The target was an EthD domain-containing protein from the Terrabacteria group.

Target sequence: MLKLVVAYRHPTDIEEFERRYKQEHIDMARRIPHMSKIEFGKVVGLMDGSKAPYHRIAELYFPNQAELGKAASSAEAQAAIGHAADIASGGLDAMVVETED

Starting binder sequence: SKELKKLLIKEMKKLKKEMKKQPYISKRFVDLLKQAIKNAEDGAMIFSILLIGAQVKKEKVPPDAENGREEFVELLKEFIEELEEELS

Backbone model:
Amino acid sequence: MLKLVVAYRHPTDIEEFERRYKQEHIDMARRIPHMSKIEFGKVVGLMDGSKAPYHRIAELYFPNQAELGKAASSAEAQAAIGHAADIASGGLDAMVVETED
Amino acid sequence: SKELKKLLIKEMKKLKKEMKKQPYISKRFVDLLKQAIKNAEDGAMIFSILLIGAQVKKEKVPPDAENGREEFVELLKEFIEELEEELS
């Protein structure tokens, strides 16, 4: 199984980011086809209580590379990708992870 | 798989058309595209090129920044041709 991890760096305006993320982005991301699961999380900090390098993380699970590719080609994914770039004022990192059971 | 390469070619052709319309593309995105082509498996590569394209559209380019648009488009053309040869 594969997962796409999208990690948002701290936005320039946290309240505006949170509004658009919760009111617009989550629903757009849930429409992406071919996913096994999607998880959204807000990073609360590092274990020592200090500020983490990321504000929010999304994890999108796919059975394999083929389903990942079909999802990426969908209108829903393209809309969600464009929206993510639009709201990510602090930038984002995206990575594909091969999961262990 | 052959099906996944067909999807990748389709998406790269769409991206190429969009990127030709951009007035500027930062050289860092040329480097990111090269890395994606070299390292990503086909499925992950589709997401990578779409995310790169979305970020290009968002970026504010400084007035004196070197424009990488021609290089970006040429790289897409070359890789599309390589994929098409692999399918023939």
């Amino acid at each position: 199984m594969l997962k796409l991890v999208v990690a948002y760096r701290h936005p320039t305006d946290i309240e505006e980011f949170e509004r658009r993320y919760k009111q617009e982005h989550i629903d757009m991301a849930r429409r992406i086809p071919h996913m096994s699961k999607i998880e959204f999380g807000k990073v609360v900090g590092l274990m020592d209580g200090s500020k983490a390098p990321y504000h929010r993380i999304a994890e999108l699970y796919f059975p394999n590379q083929a389903e990942l590719g079909k999802a990426a080609s969908s209108a829903e994914a393209q809309a969600a990708i464009g929206h993510a770039a639009d709201i990510a004022s602090g930038g984002l990192d995206a990575m594909v992870v091969e999961t262990e059971d | 798989s052959k099906e996944l390469k067909k999807l990748l070619i389709k998406e790269m052709k769409k991206l190429k058309k969009e990127m030709k319309k951009q007035p500027y593309i930062s050289k860092r995105f040329v480097d990111l595209l090269k890395q994606a082509i070299k390292n990503a498996e086909d499925g992950a590569m589709i997401f990578s090129i779409l995310l790169i394209g979305a970020q290009v559209k968002k970026e504010k380019v400084p007035p004196d920044a070197e424009n990488g648009r021609e290089e970006f488009v040429e790289l897409l053309k070359e890789f599309i041709e390589e994929l098409e040869e692999e399918l023939s």

All structures and effects on binding described here were computed predictions, not measurements.

The first mutant combined Phe47→Leu and Leu51→Gln in the binder's third helix. Phe47 had rested among target Leu4, Phe62, Leu68, Ala72, Ala77 and Ile81, and Leu51 against target Ile81 and Leu92. The predicted effect on affinity was detrimental, and the starting design remained the parent sequence. No reliable binding mode emerged, but a smaller side chain and a polar amide probably made a poor pair for this hydrophobic surface.

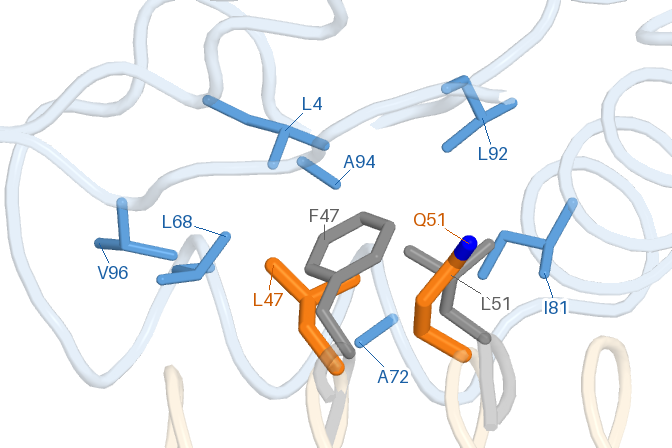
Phe47→Leu and Leu51→Gln near target Leu4, Leu68, Ile81 and Leu92, with old side chains in gray, new ones in orange and target residues in blue. These views use one predicted model apiece and draw its polar contacts as dashes; a bond that most other predictions lack is treated as absent in the text.

Lys58→His altered a third-helix residue that had touched target Ala85 and hydrogen-bonded to the backbone of Ala85 and Ala88. Against the parent sequence, this mutant won on predicted affinity and was carried forward. The histidine lay against target Ala85 and Asp86 and hydrogen-bonded to the latter, suggesting a benefit from engaging that acidic residue.

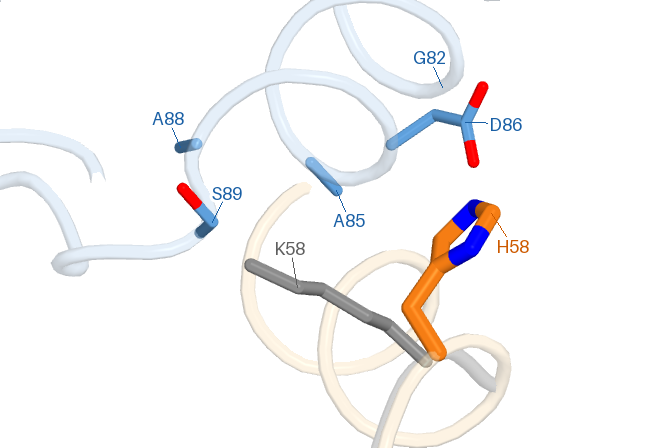
Lys58→His near target Ala85, Asp86 and Ala88.

Gly43→Tyr and Ala54→Gln enlarged two third-helix residues. The Gly43 backbone had hydrogen-bonded to target Gln65, while Ala54 had touched target Ile81. With these changes, the modelled association deteriorated sharply. The binder could not be placed with confidence, perhaps because added bulk kept the helix from approaching closely.

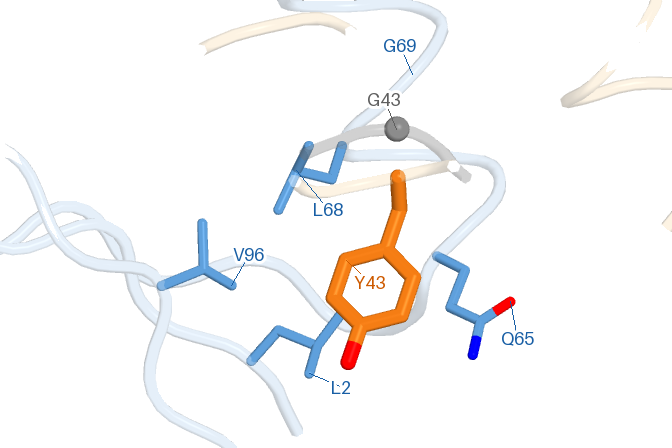
Gly43→Tyr near target Gln65, Leu68 and Gly69.

Gly43→Trp, Phe47→Met and Leu51→Val replaced the glycine bonded to target Gln65 and two residues covering the patch around target Ile81. The computed effect on affinity was strongly detrimental. No dependable complex resulted; crowding by tryptophan and reduced hydrophobic coverage were both plausible causes.

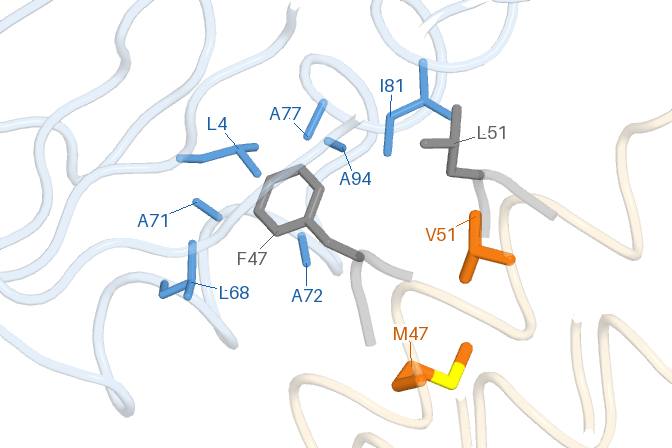
Phe47→Met and Leu51→Val, overlaid on the parent's pose, near target Leu4, Leu68 and Ile81.

Gly68→Tyr changed a position in the binder's fourth helix that had no persistent target contact. The mutant roughly tied with the parent sequence on predicted affinity and was not retained. Tyrosine likewise found no steady partner, and the hydrogen bond from binder His58 to target Asp86 disappeared without evident cost.

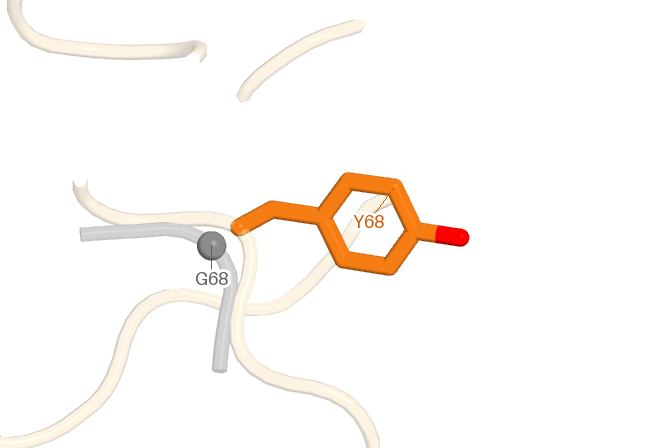
Gly68→Tyr, with no target residue close enough to be drawn.

Glu41→Thr was paired with Ala44→Phe. The loop residue Glu41 had grazed target Gln65, while Ala44, in the third helix, had touched target Val96 and hydrogen-bonded through its backbone to Gln65. The association seemed to weaken in the prediction. The binding geometry was uncertain, although phenylalanine may have been too large for the space alanine occupied.

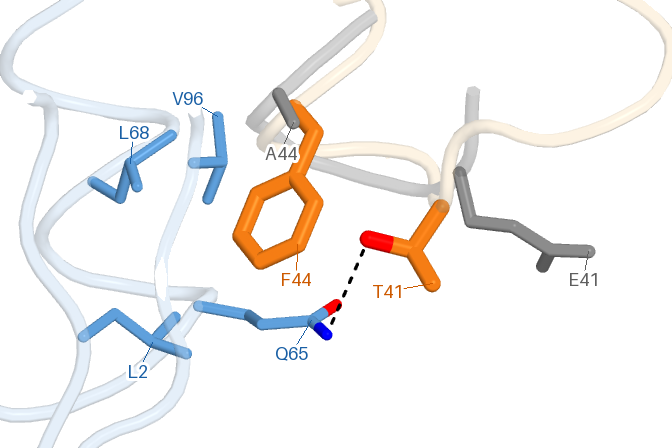
Ala44→Phe and Glu41→Thr near target Gln65 and Val96.

Asp42→Leu, Phe47→Val and Gln55→Arg all fell in the third helix. Phe47 had filled the hydrophobic patch, whereas Asp42 had only brushed target Gln65, and Gln55 target Ala85 and Leu92. The expected effect on affinity was severely detrimental. No convincing pose was found. Loss of the aromatic ring was a likely contributor, though inseparable from the other changes.

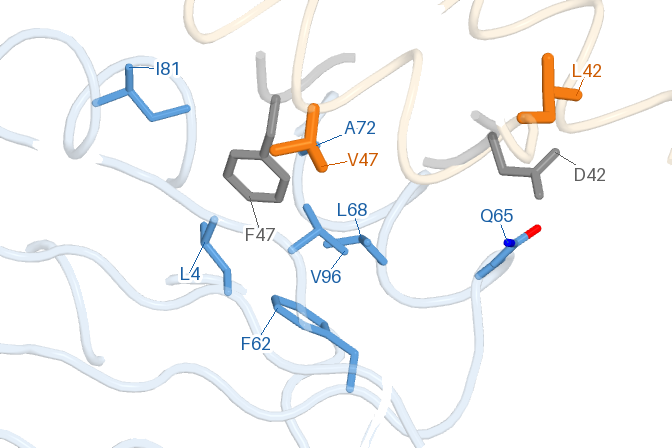
Phe47→Val and Asp42→Leu near target Phe62, Gln65 and Leu68.

Glu11→Met replaced a first-helix residue that had leaned on target Ser73 and hydrogen-bonded to target Gln78. This mutant lost to the parent sequence on predicted affinity. Methionine scarcely reached Gln78, and binder Leu7 lost contact with target Lys70. A nonpolar side chain presumably could not replace the carboxylate as a hydrogen-bond acceptor.

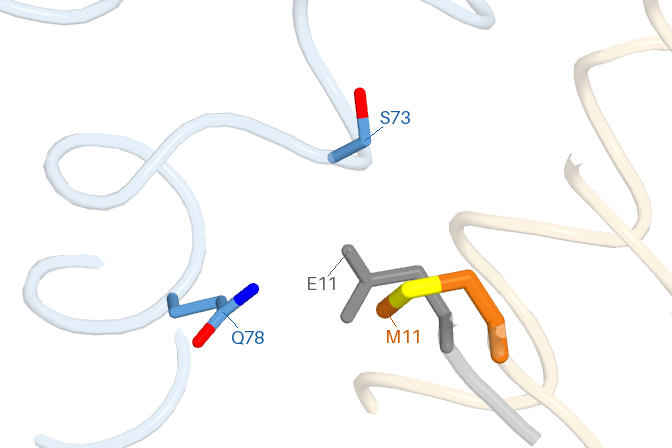
Glu11→Met near target Ser73 and Gln78.

Glu11→Thr, Asp42→His and Phe47→Ile revisited the bond to target Gln78, the glancing contact with target Gln65 and the hydrophobic patch, respectively. With them, the modelled association deteriorated. Thr11 merely skimmed target Ser73, and His42 stayed marginal. Ile47 kept target Leu4, Leu68 and Ala72 but not Phe62, Ala77 or Ile81, while binder Leu51 lost target Leu92. The shorter, branched side chains apparently lacked the reach of the originals.

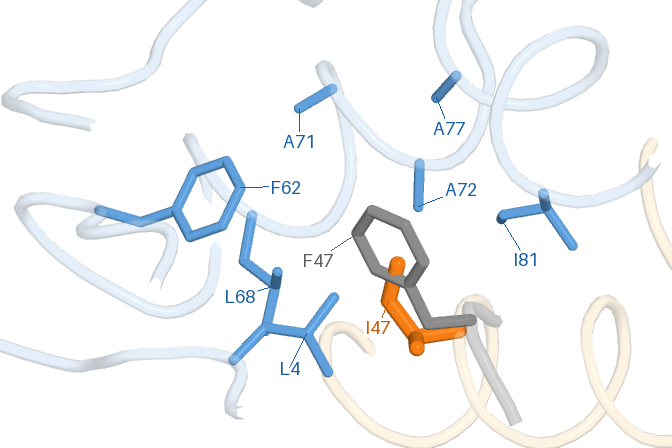
Phe47→Ile near target Leu4, Phe62, Leu68, Ala72 and Ile81.

Val61→Lys placed a charge at a binder loop position without steady target contact. Essentially no effect on affinity was expected, and the parent sequence was kept. Lysine also stayed out of the interface. The bond between binder His58 and target Asp86 again vanished, suggesting that this bond alone did not explain the histidine's earlier benefit.

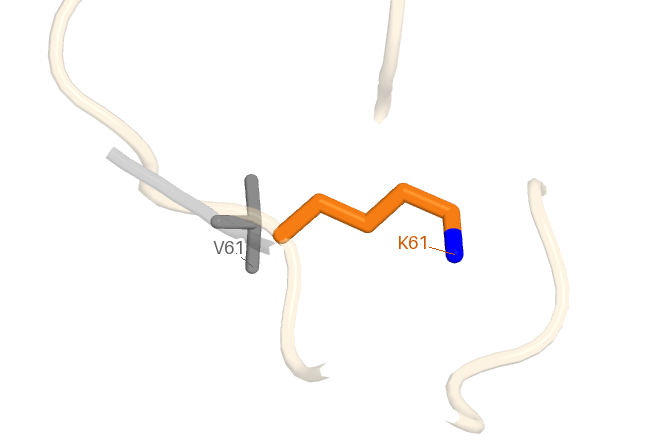
Val61→Lys, with no target residue near enough to appear.

Leu51→Ile and Val56→Ala were made together in the third helix, where Leu51 had touched target Ile81 and Leu92 and Val56 had no regular target partner. The mutant won on predicted affinity and became the parent sequence. Ile51 met target Leu4, Ile81 and Ala94, while binder Gln55 settled against target Leu92. Isoleucine's branching may have fitted the target's strands better, although a contribution from Ala56 could not be excluded.

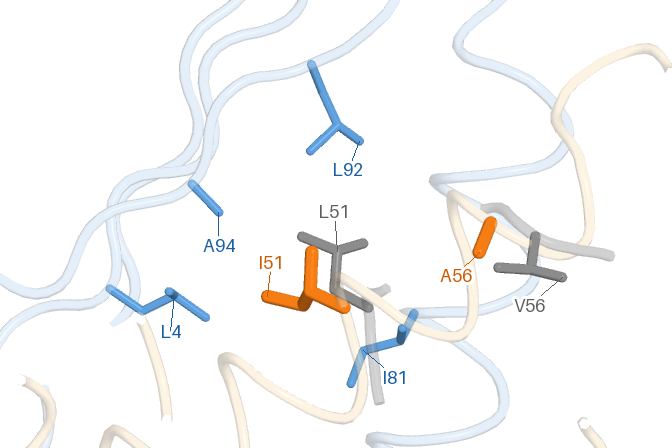
Leu51→Ile and Val56→Ala, with target Leu4, Ile81, Leu92 and Ala94.

The next mutant carried Ala40→Leu in a loop, Asp42→Leu in the third helix and Glu85→Lys in the fourth. Of the old residues, only Asp42 had met the target, lightly, at Gln65. The computed association improved, and all three changes were carried forward. The contacts did not explain the gain: the new residues engaged the target no further, binder Phe47 lost target Ala77, and binder Glu41 approached the like-charged target Glu98.

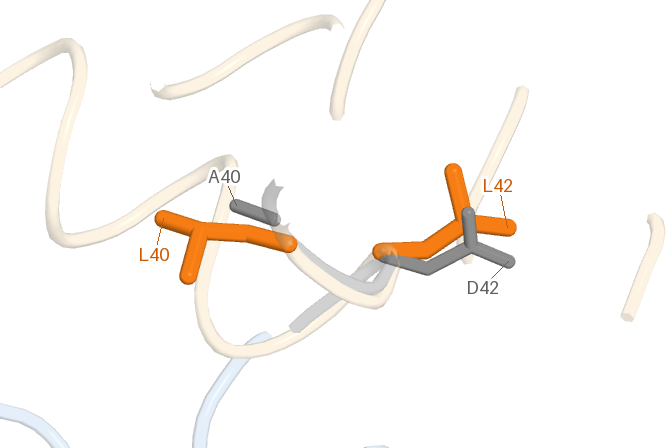
Asp42→Leu and Ala40→Leu, with no target residue within drawing range.

Leu42→Thr and Phe47→His replaced a residue at the edge of target Gln65 and the ring seated among target Leu4, Phe62, Leu68, Ala71, Ala72 and Ile81. The predicted effect on affinity was highly detrimental. No trustworthy arrangement was obtained. Histidine, though aromatic, is smaller and more polar than phenylalanine and probably suited the patch poorly, but it was not tested alone.

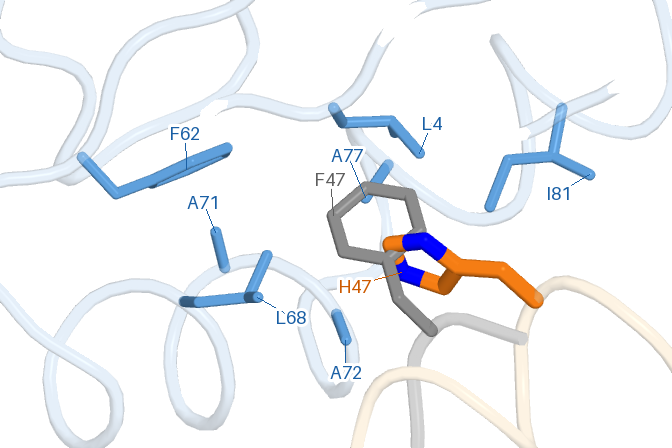
Phe47→His near target Leu4, Phe62, Leu68 and Ile81.

His58→Lys restored the original residue where histidine had contacted target Ala85 and hydrogen-bonded to target Asp86. The mutant approximately tied with the parent sequence on computed affinity, and histidine stayed. Unlike in the starting design, lysine now lay against both residues and formed a salt bridge with Asp86, which may explain why either side chain served in this background.

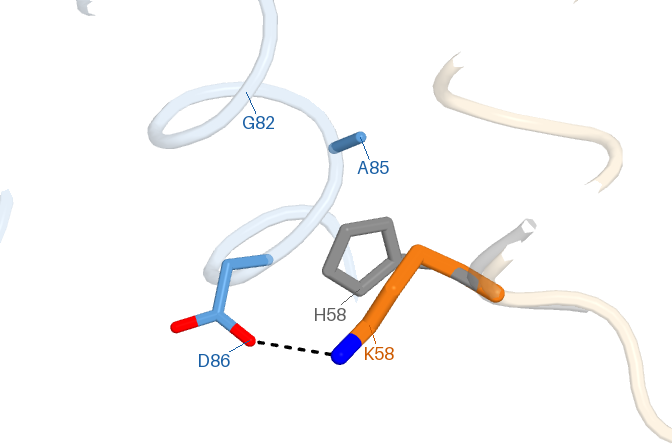
His58→Lys near target Gly82, Ala85 and Asp86.

Leu7→Glu and Ile46→Pro changed a first-helix contact with target Lys70 and a third-helix contact with target Gly69 and Ala72. With this pair, the predicted association worsened greatly. The binder's placement was unresolved. Proline, which lacks a backbone amide hydrogen, may have disrupted the main binding helix, and glutamate also removed a nonpolar side chain.

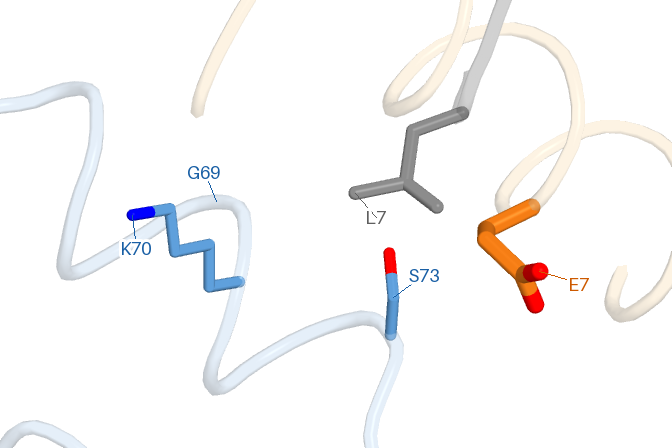
Leu7→Glu near target Gly69, Lys70 and Ser73.

Leu4→Ile reshaped a residue in the binder's first helix that had lain across target Gln65, Ala66 and Gly69. The modelled effect on affinity was detrimental. Isoleucine retained only Ala66, and target Ile81 gained contact with binder Leu50 while losing binder Ala54. Branching nearer the backbone probably fitted the target helix less well.

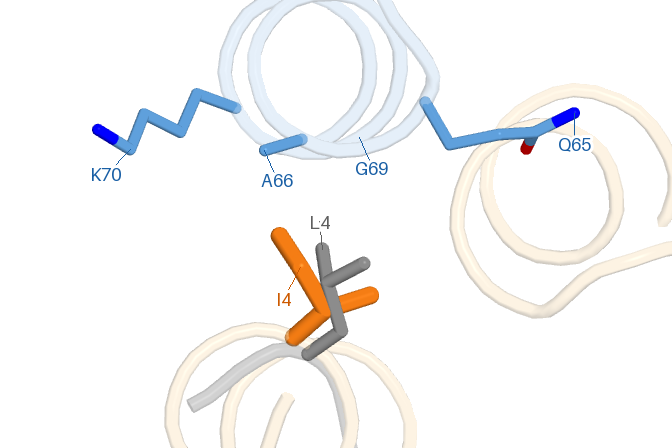
Binder Leu4→Ile near target Gln65, Ala66 and Gly69.

Leu4→Gln, Glu11→Asp and Glu41→Gln were introduced together. Binder Leu4 had covered target Gln65, Ala66 and Gly69, Glu11 had hydrogen-bonded to target Ser73 and Gln78, and Glu41 had touched target Gln65 near Glu98. The association was predicted to deteriorate markedly. No credible pose remained. Any relief of charge repulsion was perhaps outweighed by greater polarity at position 4 and shorter reach at position 11.

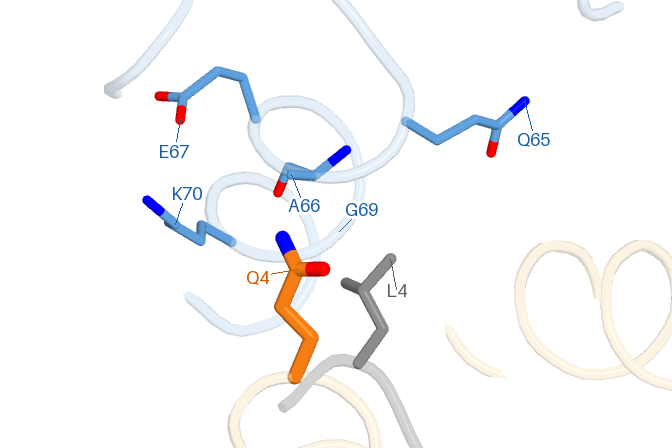
Binder Leu4→Gln, overlaid on the parent's pose, near target Gln65, Ala66 and Gly69.

The best design overall carried Ala40→Leu, Asp42→Leu, Leu51→Ile, Val56→Ala, Lys58→His and Glu85→Lys. Its interface was modelled with confidence, and its predicted binding was far better than that of the starting design.

Final binder sequence: SKELKKLLIKEMKKLKKEMKKQPYISKRFVDLLKQAIKNLELGAMIFSILIIGAQAKHEKVPPDAENGREEFVELLKEFIEELEKELS

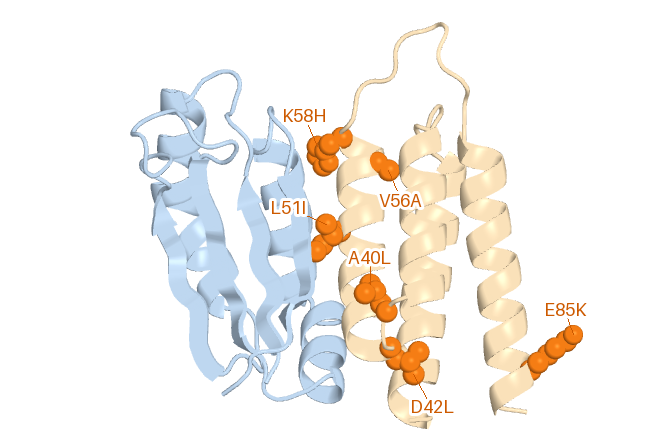
The final complex, with the target in pale blue, the binder in pale orange and side chains that differ from the start as orange spheres.

Taken together, the predictions favored a binder whose third helix laid hydrophobic side chains across target Leu4, Phe62, Leu68, Ala72 and Ile81. Binder Phe47 appeared central, since every mutant replacing it fared worse, although each also carried other changes. Beside it, the preferred design had isoleucine at position 51, introduced with Ala56, and kept small residues at positions 43, 44 and 54. At position 58, histidine or lysine served comparably when in contact with target Asp86. On the binder's first helix, single changes supported leucine at position 4, against the target helix, and glutamate at position 11, within hydrogen-bonding reach of target Ser73 and Gln78.

The predictions disfavored mutants that put bulk at the close-fitting small positions, smaller or polar residues at positions 47 and 51, proline in the third helix, or a shorter or nonpolar side chain at position 11. Peripheral changes at binder positions 61 and 68 made little difference, whereas Leu40, Leu42 and Lys85 were favored as a group, for reasons the contacts did not reveal.